Reading a nanobody's fit to the toxin CcdB

The surface this nanobody covers is a patch of beta strands bordered by loops and stretches of helix. It belongs to toxin CcdB from Acidobacteriota. All structures and binding outcomes here are computed predictions, with no laboratory measurement behind them.

Target sequence: MAQFSVHANPNARSKGEVPYLLDVQSDLMSLLATRVVVPLYRPEGARSQALTRLTPEVRFQGMPLIAMVPEMAGIRGRDLGAAVGELASARKEILQAIDLLLTGF

Starting nanobody: QVQLVESGGGLVQAGGSLRLSCAASGFTSSITTMNWFRRAPGKEREFVAAIFLGVGKTFYTDSVQGRFTISRDHAKNTVSLQMNSLRPEDTAVYYCAAKVFEGASLKDYWGQGTRVTVSA

Backbone model:
């Protein structure tokens, strides 16, 4: 498990709206049994809930997605499948959104 | 036995107020987000309001901003929608929805809806 690895959403019913989960857990915390993930929404599924800096737009393998940072949650690492890619290029935007969520800045 | 139950709908005159409640029961995992959506006759369902339960942040669609307030009640996993200065165009069935991680699976749950009618 690595920070900014991208994993498929295993739920067939919500996969059309939320195709991926983004692992935002620090690599320094890799021994924990849990990972913090952020759902990655297709833009049409997130349109009415977009909160600008709190929901940064990212591009994964050519697909525009919305990182719905306010919906981040801890899950068991064993419940994540294999990584299907990574989004280290969006590190700054994702971390700024998380900072904004947690601290207000 | 996951259940979302809306209450508080009814008939009200324009300019009036209603308070909707959504009670969540049977969830074994933490709910990340509680939402209100609405569907007016002949229209698609549209987003109204959300509360992100981890930090308490709220979000509203433009047409209800300043008139509606989503809040978390004292009871856990219960949210309400205070609707003030109601207009006839607010007439709709209002649905409560919850987003929950069950393992790595992000799932949506929906209530059956409560009808709000605003008369001119």
């Amino acid at each position: 498990m690595a920070q900014f690895s991208v994993h498929a959403n295993p739920n067939a019913r919500s996969k059309g709206e939320v195709p991926y989960l983004l692992d935002v857990q620090s690599d320094l915390m890799s021994l924990l049994a849990t990972r913090v993930v952020v759902p990655l929404y297709r833009p049409e599924g997130a349109r009415s809930q977009a909160l600008t800096r709190l929901t940064p737009e990212v591009r994964f393998q050519g697909m525009p997605l919305i990182a719905m940072v306010p919906e981040m949650a801890g899950i068991r690492g064993r419940d994540l499948g294999a990584a299907v890619g990574e989004l280290a290029s969006a590190r700054k935007e994702i971390l700024q959104a998380i900072d904004l969520l947690l601290t207000g800045f | 036995q996951v259940q979302l139950v809306e209450s508080g709908g009814g008939l009200v005159q324009a300019g009036g107020s209603l308070r909707l409640s959504c009670a969540a029961s049977g969830f074994t995992s933490s709910i990340t987000t509680m939402n209100w959506f609405r569907r007016a006759p002949g229209k698609e369902r549209e987003f109204v309001a959300a509360i992100f339960l981890g930090v308490g942040k709220t979000f509203y669609t433009d047409s209800v901003q300043g008139r509606f307030t989503i809040s978390r009640d004292h009871a856990k996993n219960t949210v309400s929608l205070q609707m003030n200065s109601l207009r006839p165009e607010d007439t709709a069935v209002y649905y409560c929805a919850a987003k929950v991680f069950e393992g790595a699976s992000l799932k949506d749950y929906w209530g059956q809806g409560t009808r709000v009618t605003v008369s001119a």

Numbering runs sequentially along each chain, following no antibody convention. Each step makes replacements in the best design so far, within the binding loops CDR1, CDR2 and CDR3. The starting nanobody cannot be placed reliably on the target, so its contacts are unknown.

Problem: What does Lys107Asp, a charge reversal in CDR3, do?

Solution: It is predicted to impair binding. Neither version has a dependable placement, so contacts cannot say why.

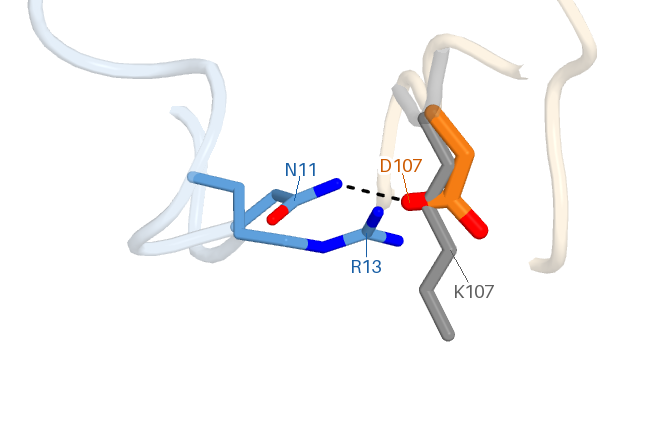
Lys107Asp near target Asn11 and Arg13, with the old side chain gray, the new one orange and target residues blue. In every panel, a dashed line is a polar contact in that particular model; a bond that most other predictions lack is treated as absent in the text.

Problem: How does Phe52Met + Ala104Tyr + Lys107Leu fare?

Solution: It ranks lower. CDR2 loses a ring while CDR3 gains one and sheds a charge, but the placement stays uncertain and no single replacement can be blamed.

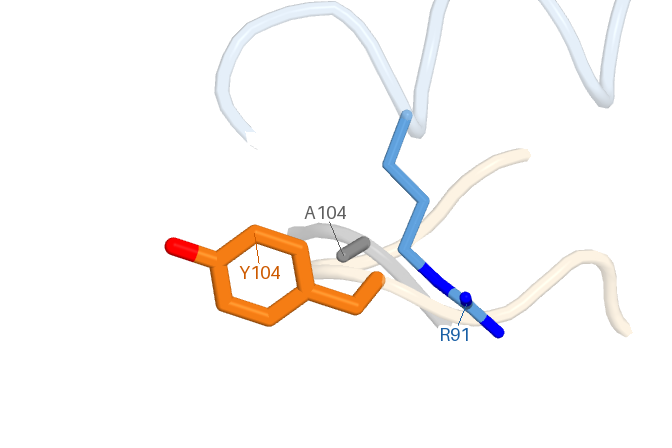
Ala104Tyr near target Arg91, with the old binder laid onto the new pose.

Problem: What about Leu106Tyr in CDR3?

Solution: The modelled interaction gets weaker. Tyrosine offers a ring and a hydroxyl, yet no trustworthy contacts emerge.

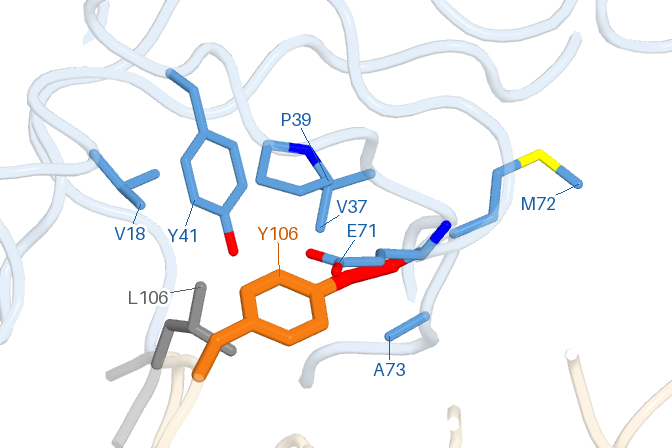
Leu106Tyr among target residues including Val18, Pro39, Tyr41 and Glu71.

Problem: Does Lys99Arg in CDR3 make a difference?

Solution: This variant is predicted to bind more weakly. The positive charge survives, so arginine's bulkier tip may matter, though there is no reliable geometry to check.

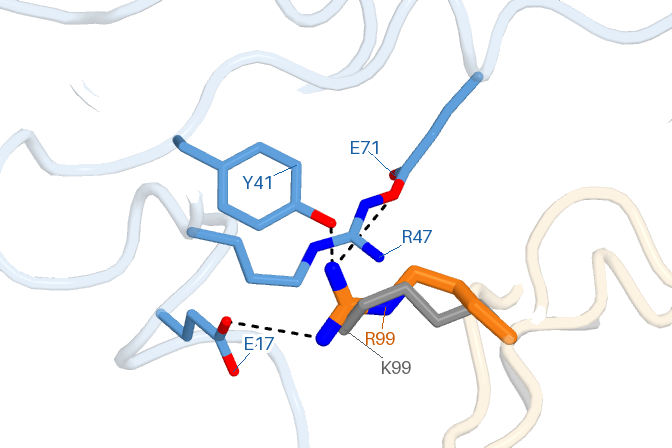
Lys99Arg with target Glu17, Tyr41, Arg47 and Glu71.

Problem: What happens with Leu106Ala?

Solution: It ranks lower. Trimming leucine removes hydrophobic surface, but whether that surface meets the target is unresolved.

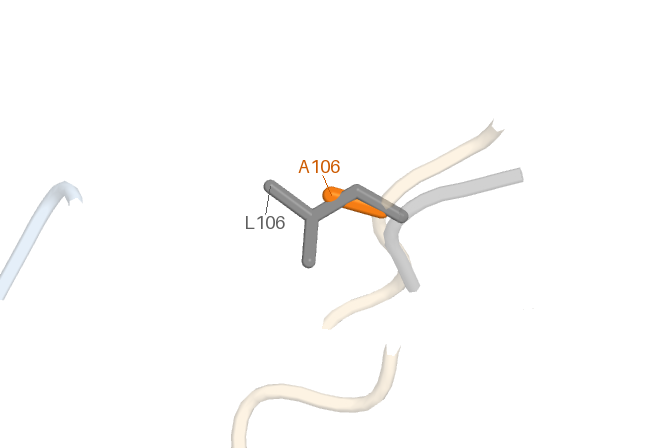
Leu106Ala, with the old binder laid onto the new pose and no target residue close enough to draw.

Problem: Where does Thr33Ser + Phe52Glu + Phe59Asn land?

Solution: The combination is predicted to impair binding. CDR1 loses a methyl group and two CDR2 rings give way to polar groups, with no settled pose to explain the result.

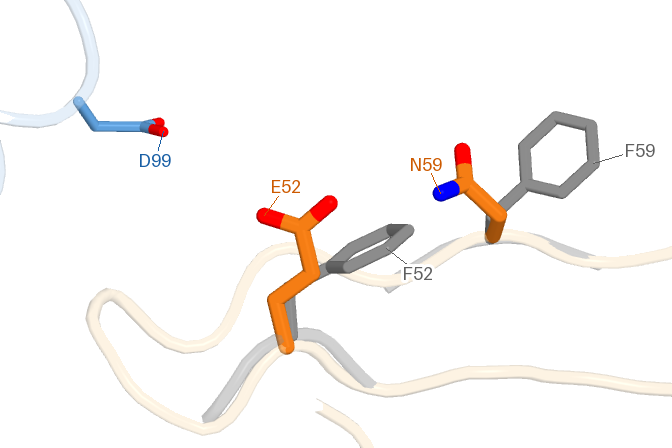
Phe52Glu + Phe59Asn with target Asp99, the old binder overlaid on the new pose.

Problem: How does Phe52Leu do alone?

Solution: The modelled interaction weakens. Leucine keeps this CDR2 position hydrophobic, but its partners remain unclear. The start is still the best design so far.

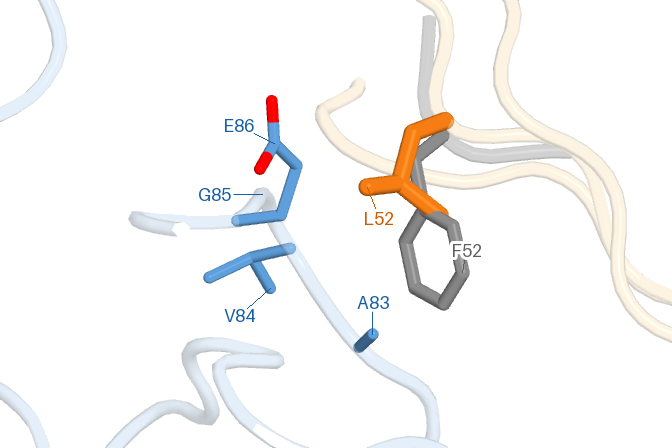
Phe52Leu by target Ala83, Val84, Gly85 and Glu86, the old binder overlaid on the new pose.

Problem: What does Thr33Asn change in CDR1?

Solution: Predicted binding is about the same. The nanobody now has a defined placement, with its Asn33 resting against and hydrogen bonding to target Glu71. A plausible bond need not bring a gain, and the replacement is not kept.

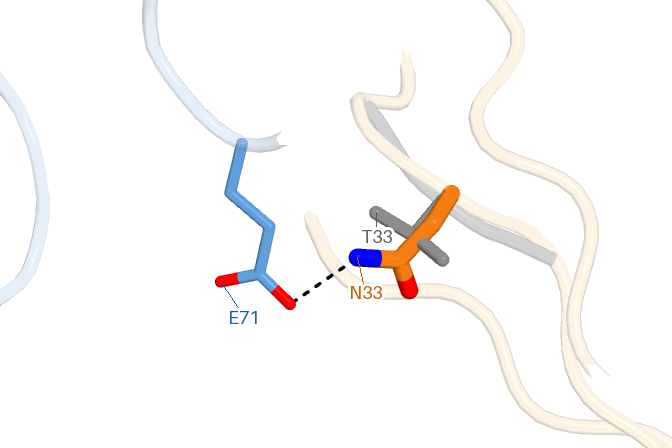
Thr33Asn beside target Glu71.

Problem: What follows from Ala104Gly in CDR3?

Solution: The design ranks lower. Glycine removes a methyl group and may loosen the loop, although no dependable contacts confirm this.

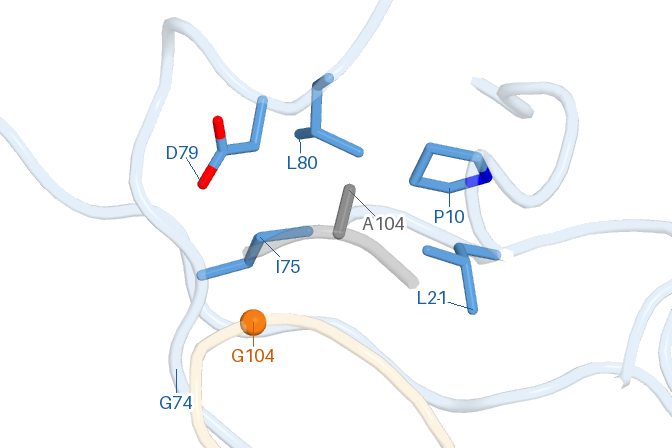
Ala104Gly near target Pro10, Leu21, Ile75, Asp79 and Leu80.

Problem: And a longer side chain there, Ala104Met?

Solution: It too is predicted to bind more weakly. Crowding is one possible reason, but the placement is uncertain.

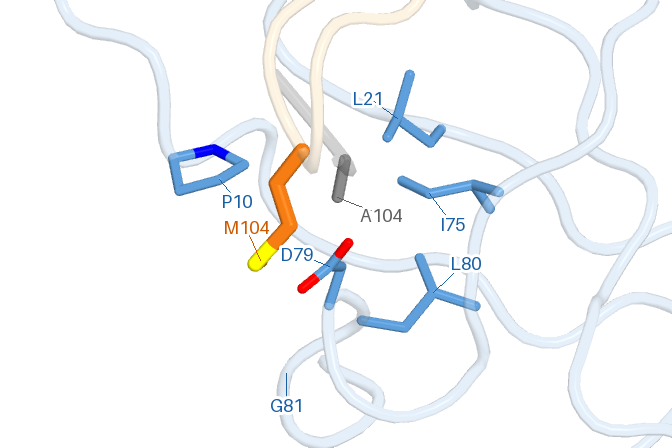
Ala104Met near target Pro10, Leu21, Ile75, Asp79 and Leu80.

Problem: What is the effect of Asp108Asn, which removes a CDR3 charge?

Solution: The ranking hardly moves. A defined pose appears, in which binder Asn108 only grazes target Glu17. The replacement is set aside.

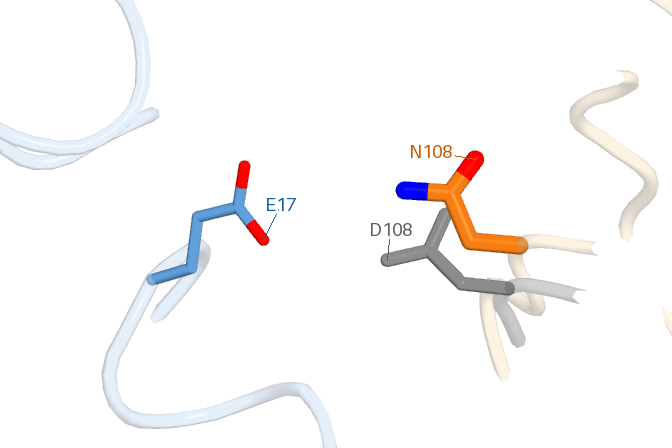
Asp108Asn beside target Glu17.

Problem: How does CDR2 respond to Lys57Asp?

Solution: The modelled interaction gets weaker. The side chain shortens and reverses charge, and without a reliable pose those effects cannot be separated. The starting design stays.

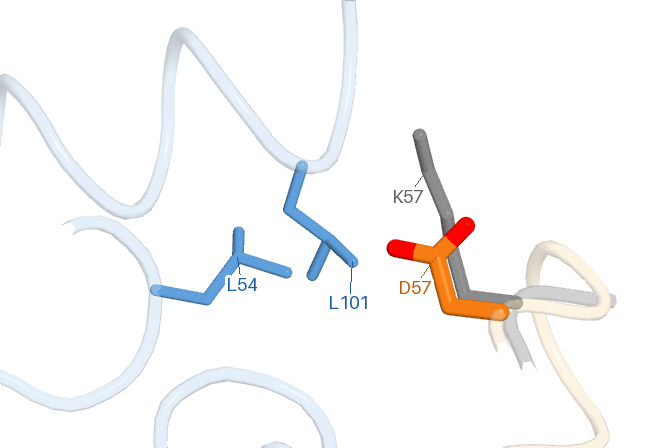
Lys57Asp with target Leu54 and Leu101.

Problem: What does Leu106Tyr + Lys107Asp + Asp108Ser do in CDR3?

Solution: It is predicted to improve binding and becomes the best design so far. Where contacts were undefined, binder Tyr106 now lies against target Val18, Pro39 and Tyr41, hydrogen bonds to Tyr41 and Glu71, and makes backbone hydrogen bonds with Asn9 and Ser14. Binder Asp107 meets target Asn11 and forms a salt bridge with Arg13, which also shares a backbone hydrogen bond with binder Ser108.

Leu106Tyr and Lys107Asp each rank lower alone, so the three residues may help one another seat the loop. Asp108Ser is never tested separately, and the credit belongs to the group.

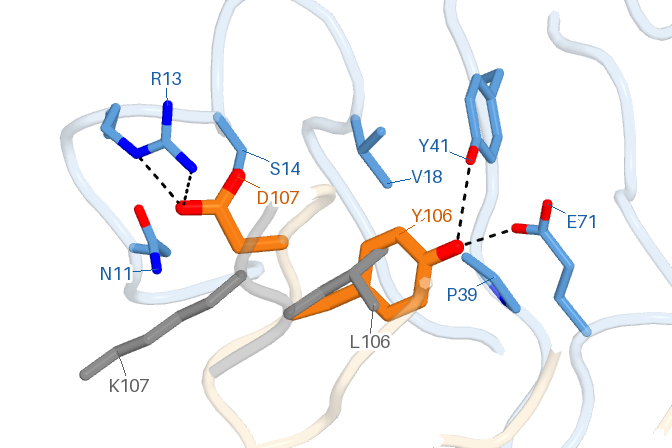
Leu106Tyr + Lys107Asp with target Asn11, Arg13, Ser14, Val18, Pro39, Tyr41 and Glu71.

Problem: How does Thr32Asn in CDR1 affect this design?

Solution: The variant ranks higher and is carried forward. Binder Thr32 leans on target Ala73, whereas Asn32 hydrogen bonds to the backbone of target Glu71, perhaps because its amide reaches farther than threonine's hydroxyl.

Elsewhere, binder Asp107 gains a hydrogen bond to target Asn11. Binder Phe47 loses its backbone bond with target Ser48 and its contact with Leu51, and binder Lys99 loses a hydrogen bond to target Gln49. The gain may reflect this whole rearrangement.

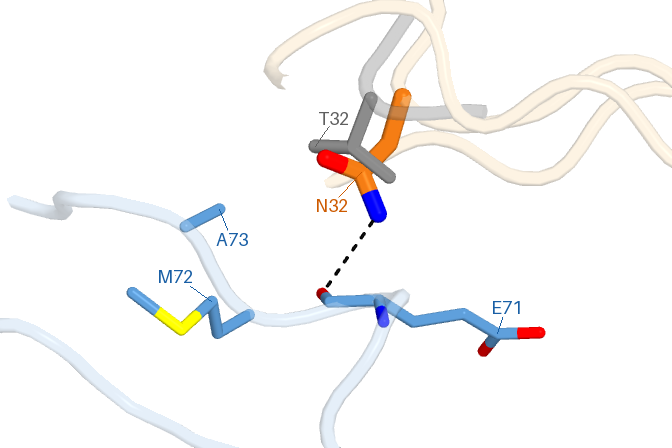
Thr32Asn with target Glu71, Met72 and Ala73.

Problem: What comes of adding a hydroxyl with Ala104Ser?

Solution: The design is predicted to bind far more weakly, so alanine stays. Binder Ala104 nestles against target Asp79 and Leu80, but with serine the nanobody loses its reliable placement. Together with the glycine and methionine results, this suggests a snug site suited to a small nonpolar group.

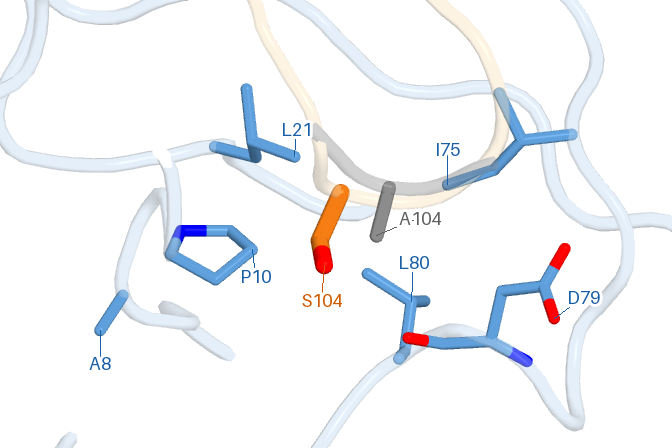
Ala104Ser laid onto the earlier design's pose, near target Pro10, Leu21, Ile75, Asp79 and Leu80.

Problem: What does Phe52Asn do in CDR2?

Solution: This variant is predicted to bind far more tightly, and it is kept. Binder Phe52 rests against target Pro70 and Glu71, while Asn52 hydrogen bonds to the backbone of target Pro70 and Met72. Binder Thr33, Phe47 and Phe59 also gain contacts with target Glu71, Leu51 and Pro70, respectively.

A compact amide may satisfy the exposed backbone while letting its neighbours settle closer. Smaller size alone seems insufficient, since leucine ranks lower, as do the combinations containing methionine or glutamate, although those are all tested in the starting design.

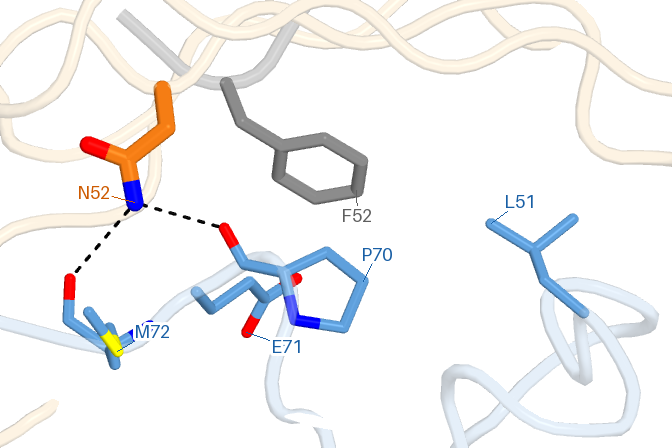
Phe52Asn with target Leu51, Pro70, Glu71 and Met72.

The best design overall carries Thr32Asn + Phe52Asn + Leu106Tyr + Lys107Asp + Asp108Ser. It ranks far higher than the start, and its interface is predicted with confidence.

Final sequence: QVQLVESGGGLVQAGGSLRLSCAASGFTSSINTMNWFRRAPGKEREFVAAINLGVGKTFYTDSVQGRFTISRDHAKNTVSLQMNSLRPEDTAVYYCAAKVFEGASYDSYWGQGTRVTVSA

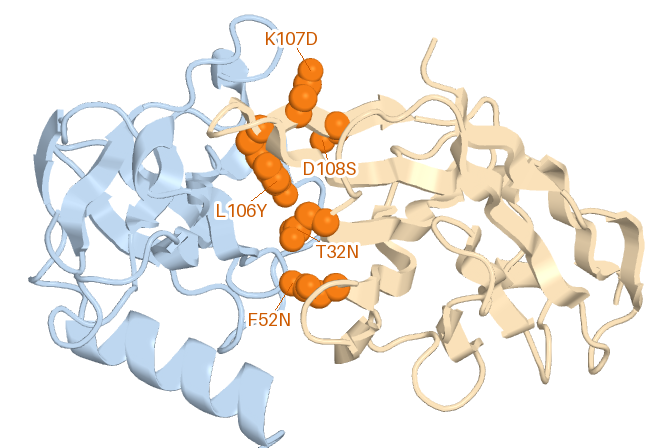
The final complex, with the target pale blue, the binder pale orange and side chains that differ from the start as orange spheres.

Against this target, the predictions favor asparagines at binder positions 32 and 52, bonding to the target backbone from Pro70 to Met72. They also favor binder Tyr106, Asp107 and Ser108 as a set: a hydrogen-bonding ring against target Pro39 and Tyr41, an acid facing target Arg13, and a small polar neighbour.

Several unchanged residues complete the modelled interface. Binder Lys99 pairs its charge with target Glu71, and binder Phe101 covers target Leu21, Val37, Ala73 and Ile75. Binder Phe47, Lys57 and Phe59 lie against target leucines, while binder Trp110 meets target Arg47.

The predictions favor keeping alanine at binder position 104, avoiding glycine, methionine and especially serine. They also count against Lys99Arg, Lys57Asp, Phe52Leu and Leu106Ala, and against introducing Leu106Tyr or Lys107Asp alone.